The target was a thioredoxin-like fold domain-containing protein from Acidobacteriota.

Target sequence: MGLLSSADQARLREAFAEMTHPVRLLFFTQTLDCESCPATRQILDELPPLSDKVSVEELNVVIDVDKAKQYRIDRAPGIALVGQDRGGAEHDSRIRFLGAPSGYEFISLVQAVLLVGGRPSTLSDETRKRLAMVDKPVTMQVFTTPT

Starting binder sequence: QKHKIKIITKDENGKILEISSTEGDIDPTSPKYPQIYSEDPIKAYEFALNYVKAANPDAEVTFEVVDGELKVKLR

This is the structural model for those sequences.
């Protein structure tokens, strides 16, 4: 009785089967003044049943101050995606979702989990070669209108 | 319905390197947006591309690499 149809669940199970290592979603909440936190929790709870490589750890931005600082999350709801490096240690992907990832953003969240979880790139060889020329860190913030 | 999109690219110090948007303006203080900061430029670009296409399939995403810095552009 979740937000996803049976067909959507089947598609997601198949997609998540492409993952080669686990992804932990750090879900930062706040008890007060977080109108979107319940909806975000509902969305995130749909994912672990679809794959044993997807987990959700709930944190509180006011209580879990050290974790919130470590992951640079200063508001709720916030989601950090933690993958795994070759040695099996957890690795902060540095991808964040701020606000509830509903609607079209749910698709983006699933895509991010797959990328962090080891799904091979779908970009062309030419595009990957050009991107390999990047040798400086970059932060991208993407903004969209709500509806 | 197609969403308007803005991408702001910043360096490691928070200096704005590029601002690019589809038609119109968007308040950058909105709390509802992903923040992408990745040491893997391939994953970072692919995620941004996927996000933009989910929000607006008609948006065209391109990029340039200038002096080792990634700049993402929208049309």
């Amino acid at each position: 009785m979740g937000l996803l149809s049976s067909a959507d669940q089947a598609r997601l199970r198949e997609a998540f089967a492409e993952m080669t290592h686990p992804v932990r979603l750090l879900f930062f909440t706040q008890t007060l003044d977080c109108e979107s936190c319940p909806a975000t929790r509902q969305i995130l709870d749909e994912l672990p049943p679809l794959s044993d490589k997807v987990s959700v750890e709930e944190l509180n931005v006011v209580i879990d101050v050290d974790k919130a600082k470590q992951y640079r999350i200063d508001r709720a709801p916030g989601i950090a995606l933690v993958g795994q490096d070759r040695g099996g240690a957890e690795h902060d992907s540095r991808i964040r979702f701020l606000g509830a990832p509903s609607g079209y953003e749910f698709i983006s969240l699933v895509q991010a989990v797959l990328l962090v979880g080891g799904r091979p790139s779908t970009l062309s060889d030419e595009t990957r070669k050009r991107l390999a020329m990047v040798d400086k860190p970059v932060t991208m913030q993407v903004f969209t209108t709500p509806t | 319905q197609k969403h308007k999109i803005k991408i702001i690219t910043k360096d490691e110090n928070g200096k704005i390197l590029e601002i690019s948007s589809t038609e119109g303006d968007i308040d950058p203080t909105s709390p509802k947006y992903p923040q992408i900061y990745s040491e893997d430029p391939i994953k970072a670009y692919e995620f941004a591309l996927n996000y933009v296409k989910a929000a607006n399939p008609d948006a065209e995403v391109t990029f340039e690499v200038v002096d080792g810095e990634l700049k993402v552009k929208l049309r």

Every structure and outcome described here was predicted by computation, and none was measured in a laboratory.

## Trial 1: Position 34

Given Pro34→Ala, the variant was expected to bind better than its parent, the starting design, and it became the new parent. In the binder's third strand, Ala34 kept the backbone hydrogen bond with target Val142 and gained contact with target Phe97. Nearby binder residues Gln35 and Ile36 reached target Gln141 and Ile95, respectively. Proline constrains the backbone and lacks an amide hydrogen, so its removal may have eased strand pairing.

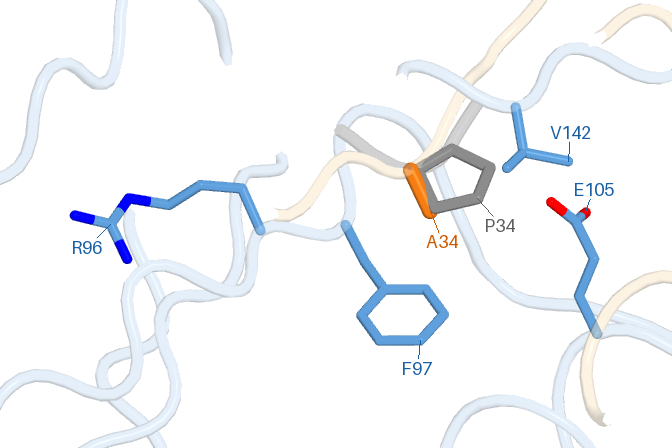
Pro34→Ala, with the old side chain in gray, the new one in orange, and target Arg96, Phe97, Glu105 and Val142 in blue. Dashes in these pictures mark polar contacts in a single prediction; the description keeps to bonds found in a majority of the models.

## Trial 2: Positions 6, 32 and 49

The variant carrying Lys6→Arg, Lys32→Glu and Leu49→Pro was predicted to lose affinity and was set aside. The binder's loop residue Lys32 had formed a salt bridge with target Glu105, whereas glutamate lay against target Pro146 in a shifted binding arrangement. Either the charge reversal or the proline placed in the binder's helix could have been responsible.

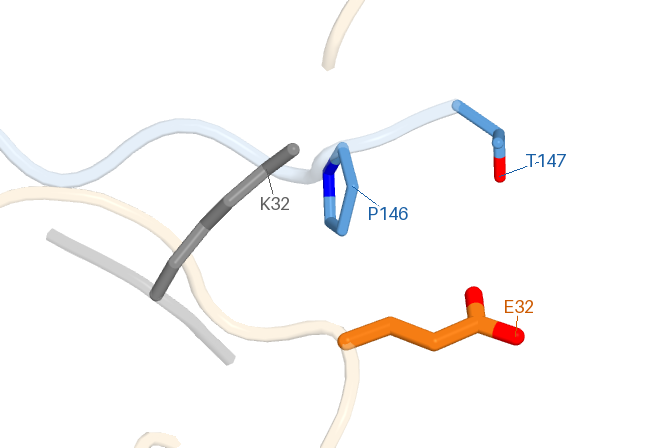
Lys32→Glu near target Pro146 and Thr147, with the parent superimposed on the variant.

## Trial 3: Position 7

Predicted affinity following Ile7→His turned out lower, so the parent stayed. Isoleucine in the binder's first strand had rested on target Met140 and Val142, but histidine found no stable partner. Binder Ile16 and Glu18 now paired with the target's backbone, suggesting that a polar ring at this nonpolar site had rearranged the strand pairing.

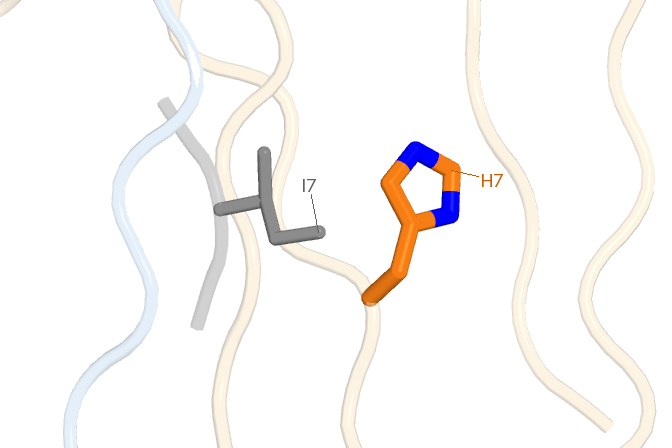
Ile7→His, with the parent superimposed on the variant and no target residue near enough to show.

## Trial 4: Positions 6, 63 and 70

With Lys6→Tyr, Phe63→Tyr and Leu70→Ala, the modelled complex seemed far more loosely bound, and the variant was dropped. Leu70, in the binder's fifth strand, had covered target Val134 and Val138, while alanine only grazed Val134. Binder Tyr63 kept its packing partners but lost a backbone hydrogen bond to target Arg130. The lost leucine packing was a plausible cause, though it was not tested alone.

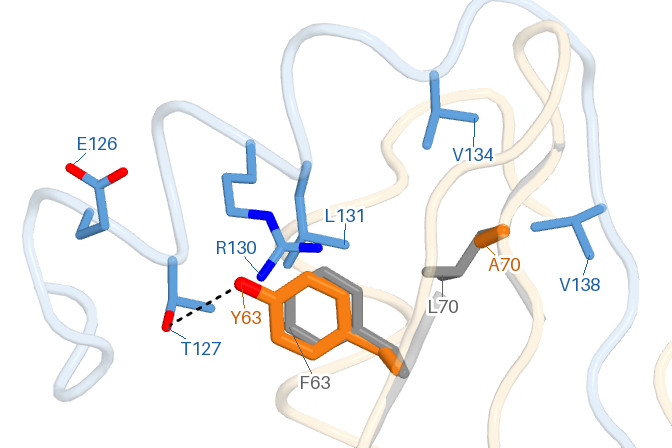
Phe63→Tyr and Leu70→Ala beside target Thr127, Arg130, Leu131, Val134 and Val138.

## Trial 5: Positions 6, 37 and 51

Lys6→Tyr, Tyr37→Phe and Tyr51→Arg in the binder weakened predicted binding and were not kept. From the binder's helix, Tyr51 had touched target Phe97, Ser108, Val142 and Thr144 and hydrogen-bonded to target Glu105. Arginine formed a salt bridge with Glu105 but otherwise kept only Val142, perhaps a poor exchange for the ring's broad packing.

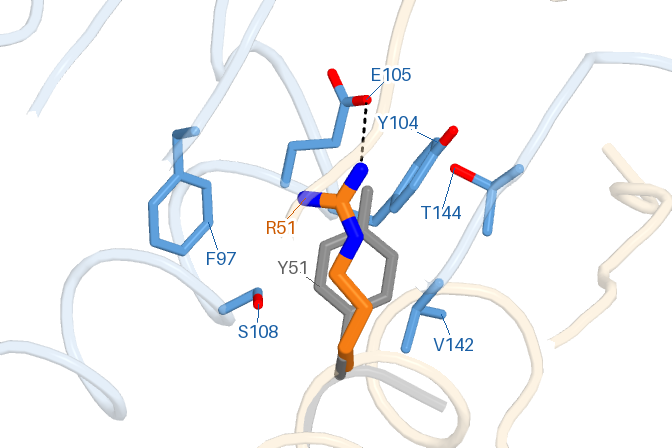
Tyr51→Arg among target Phe97, Glu105, Ser108, Val142 and Thr144.

## Trial 6: Positions 3, 6 and 8

Within the binder, His3→Asn, Lys6→Gln and Ile8→Asp decreased computed affinity, leaving the parent in place. The loop residue Asn3 still touched target Tyr104, and both strand residues kept their backbone bonds, so the contacts offered little explanation. Placing a charged aspartate against target Phe143 may have been costly.

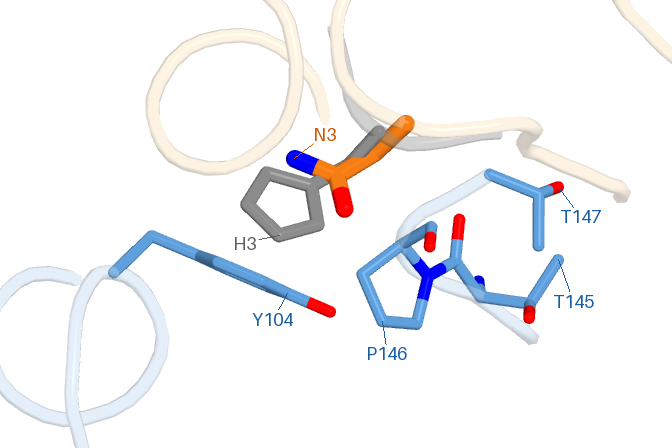
His3→Asn beside target Tyr104, Thr145, Pro146 and Thr147.

## Trial 7: Positions 7, 9 and 43

Given Ile7→Asn, Thr9→Trp and Lys43→Leu, the variant was expected to fall short of the parent and was discarded. Binder Leu43 preserved the contact with target Leu115, but both first-strand positions lost their hold on target Met140. As with histidine, a polar residue at position 7 appeared ill suited, although the bulky tryptophan may also have interfered.

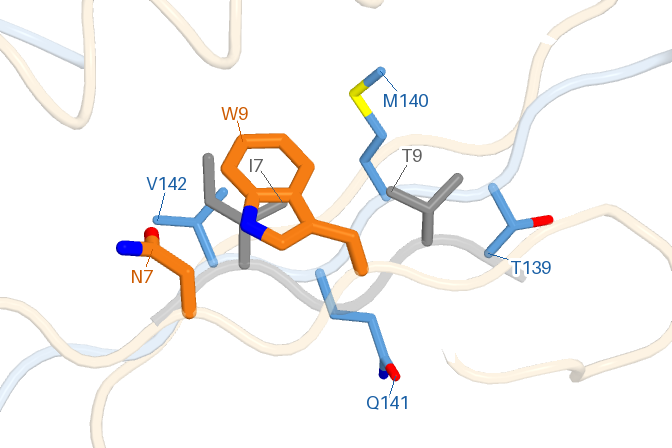
Thr9→Trp and Ile7→Asn opposite target Thr139, Met140, Gln141 and Val142.

## Trial 8: Positions 37, 51 and 63

The Tyr37→Phe, Tyr51→Asp and Phe63→Trp variant was predicted to lose affinity and went no further. Binder Asp51 hydrogen-bonded to target Ser108, but it no longer reached target Phe97 and brought a negative charge close to target Glu105. That glutamate also lost its salt bridge with binder Lys32. Repulsion and reduced packing probably contributed, as might the looser contacts of binder Phe37.

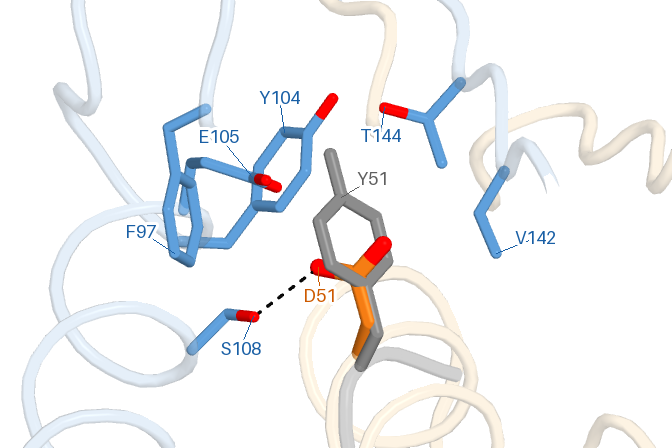
Tyr51→Asp among target Phe97, Glu105, Ser108 and Val142.

## Trial 9: Positions 5, 39 and 46

Computed affinity following Ile5→Val, Glu39→Pro and Glu46→Lys came out lower, and the parent was retained. In the binder's helix, Glu46 had hydrogen-bonded to target Ser121 and Thr122, whereas lysine merely lay against target Leu115 and Leu123. Those missing bonds may have mattered, but so might the stiffening of a binder loop by Pro39.

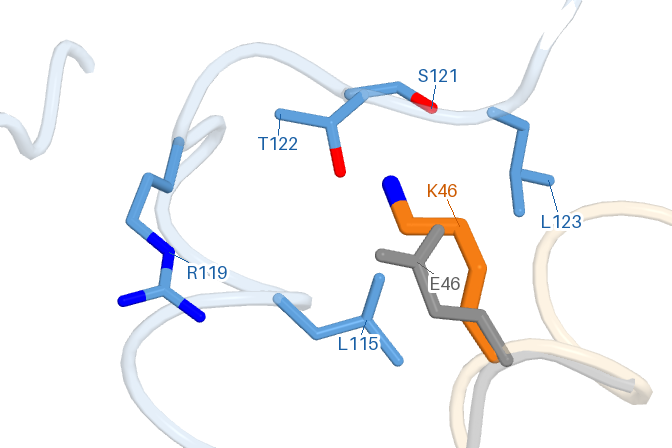
Glu46→Lys near target Leu115, Ser121, Thr122 and Leu123.

## Trial 10: Position 37

With Tyr37→Glu, the modelled complex seemed less tightly bound, so tyrosine stayed. Glutamate in the binder's third strand kept the backbone bond with target Arg94 and added salt bridges with target Arg72 and Arg94, but lost contact with target Pro137. Charged groups must shed water to pair, and these pairs apparently returned less than the aromatic packing had.

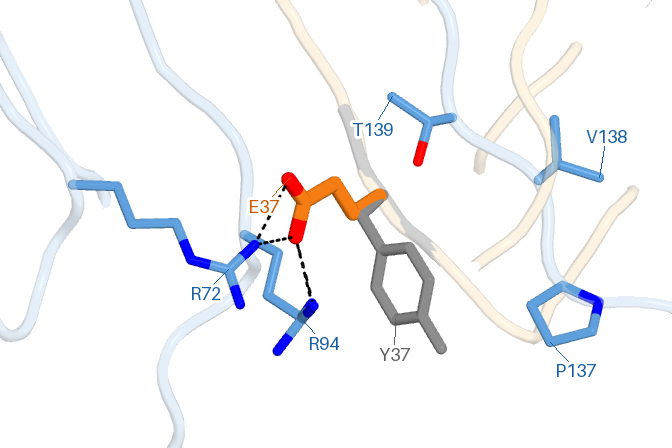
Tyr37→Glu beside target Arg72, Arg94, Pro137 and Thr139.

## Trial 11: Positions 33, 34 and 51

Tyr33→Ser, Ala34→Ile and Tyr51→Leu in the binder weakened predicted binding and were abandoned. Ser33 and Ile34 lost their backbone bonds with target Leu98 and Val142, respectively. Leu51 touched only target Val142 and could not hydrogen-bond to target Glu105. Both strand pairing and helix packing had thinned, and their effects could not be separated.

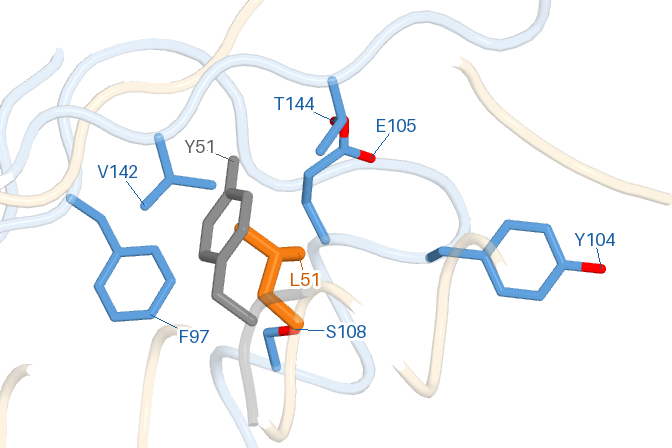
Tyr51→Leu among target Phe97, Glu105, Ser108 and Val142.

## Trial 12: Positions 8, 34 and 55

Within the binder, Ile8→Tyr, Ala34→Thr and Ala55→Leu lowered predicted affinity and were not carried forward. Tyr8 kept the same partners, and Leu55 extended the helix's contacts, but Thr34 lost touch with target Phe97. Alongside the earlier isoleucine variant, this hinted that branched side chains suited position 34 less well than alanine.

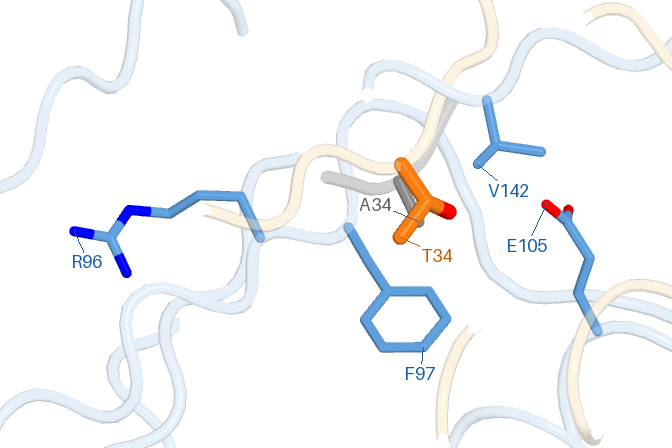
Ala34→Thr near target Arg96, Phe97, Glu105 and Val142.

## Trial 13: Position 69

Given Glu69→Arg, the variant was expected to bind about as well as the parent, which was kept. Either side chain, projecting from the binder's fifth strand, lay against target Lys136. Glutamate had formed no salt bridge there, which may explain why reversing its charge mattered little.

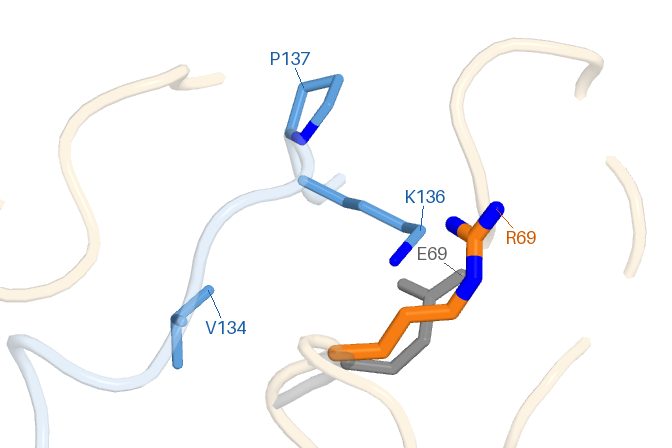
Glu69→Arg beside target Val134, Lys136 and Pro137.

## Trial 14: Positions 46, 63 and 69

The Glu46→Arg, Phe63→Lys and Glu69→Gln variant was predicted to keep roughly the parent's affinity and did not replace it. Binder Arg46 exchanged hydrogen bonds with target Ser121 and Thr122 for bonds to the backbone of target Arg119 and Pro120. Binder Lys63 lost contact with target Leu131 but hydrogen-bonded to target Thr127. The new bonds may have offset the losses.

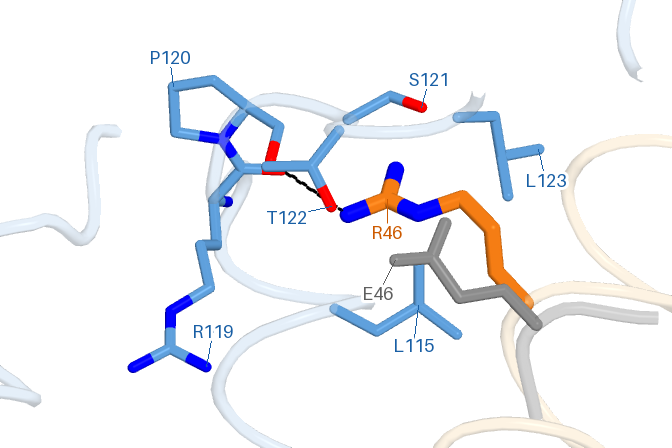
Glu46→Arg near target Leu115, Arg119, Pro120, Ser121 and Thr122.

## Trial 15: Positions 33, 35 and 41

Predicted affinity following Tyr33→Arg, Gln35→Glu and Pro41→Gly turned out far higher, and this variant became the parent. Binder Tyr33 had rested on target Leu98, Gln141 and Phe143. Arginine instead took over binder Lys32's role, forming a salt bridge with target Glu105 and a hydrogen bond to the backbone of target Ala100. Its own backbone paired with target Val142 as well as Leu98.

Binder Glu35 lost a hydrogen bond to target Gln141, and Gly41 in the helix scarcely reached the target. Arg33 was therefore the likeliest contributor, although no variant isolated it.

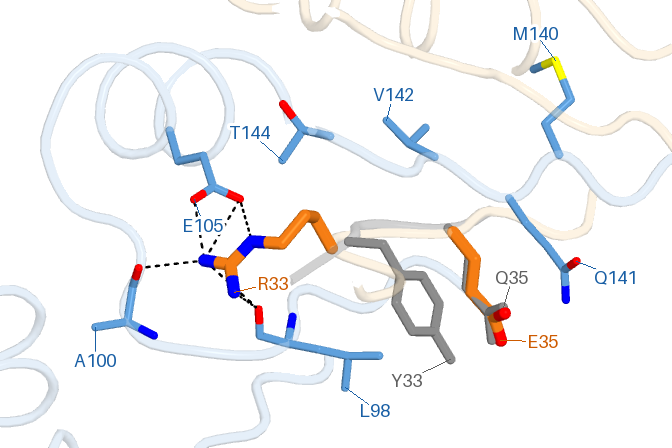
Tyr33→Arg and Gln35→Glu among target Leu98, Ala100, Glu105, Gln141 and Val142.

## Trial 16: Positions 3, 42 and 55

With His3→Ile, Ile42→Glu and Ala55→Leu, the modelled complex seemed more tightly bound, and all three mutations were kept. In the binder's helix, Glu42 preserved packing against target Arg128 and Leu131 while adding a salt bridge with Arg128 and a hydrogen bond to target Ser121. Binder Ile3 and Leu55 both remained against target Tyr104, and Leu55 also reached target Glu105 and Thr144. The glutamate's new bonds offered a plausible explanation. Leucine's share was uncertain, since it had also appeared in the unfavorable combination of trial 12.

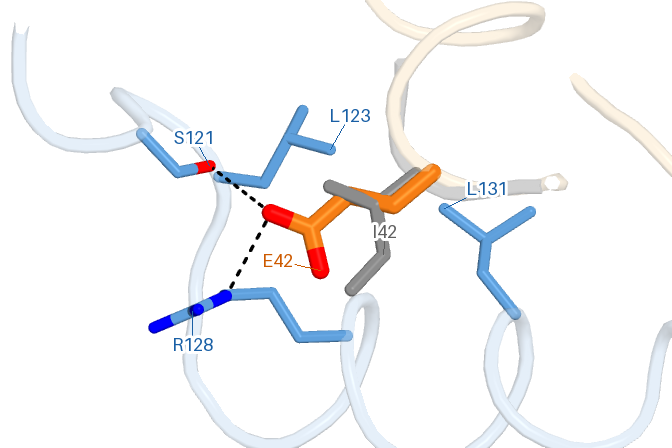
Ile42→Glu beside target Ser121, Leu123, Arg128 and Leu131.

## What the predictions favored

The best design, predicted to bind far better than the starting one, carried His3→Ile, Tyr33→Arg, Pro34→Ala, Gln35→Glu, Pro41→Gly, Ile42→Glu and Ala55→Leu.

Final binder sequence: QKIKIKIITKDENGKILEISSTEGDIDPTSPKRAEIYSEDGEKAYEFALNYVKALNPDAEVTFEVVDGELKVKLR

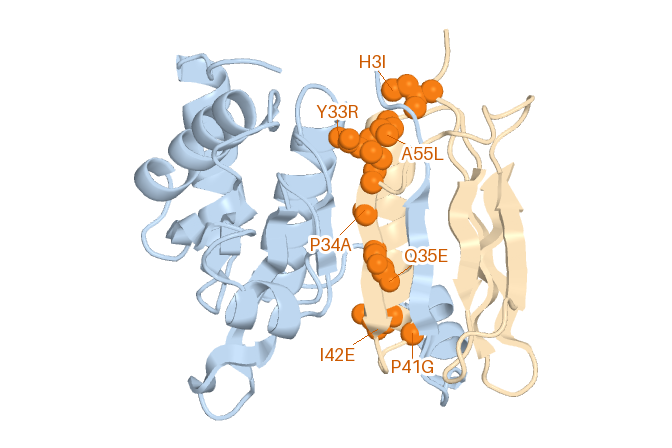
The final complex, with the target in pale blue, the binder in pale orange and the mutated side chains as orange spheres.

The predictions favored a binder whose first and third strands paired with the target's backbone, supported by nonpolar packing. Single mutations argued for hydrophobic isoleucine at binder position 7, alanine over proline at 34, and tyrosine over glutamate at 37. Combined mutations suggested, less firmly, keeping Tyr51 and Leu70, and placing arginine at 33 to meet target Glu105 and glutamate at 42 to meet target Arg128. Binder position 69 tolerated either charge, while 46 seemed to need hydrogen bonds more than a particular charge.

The disfavored variants included those with polar residues at binder position 7, branched ones at 34, a nonaromatic residue at 51, a shortened side chain at 70 or proline within the helix at 49. New salt bridges accompanied predicted gains when the residue also kept its packing or added backbone pairing, and did not suffice when they simply replaced the contacts of an aromatic ring.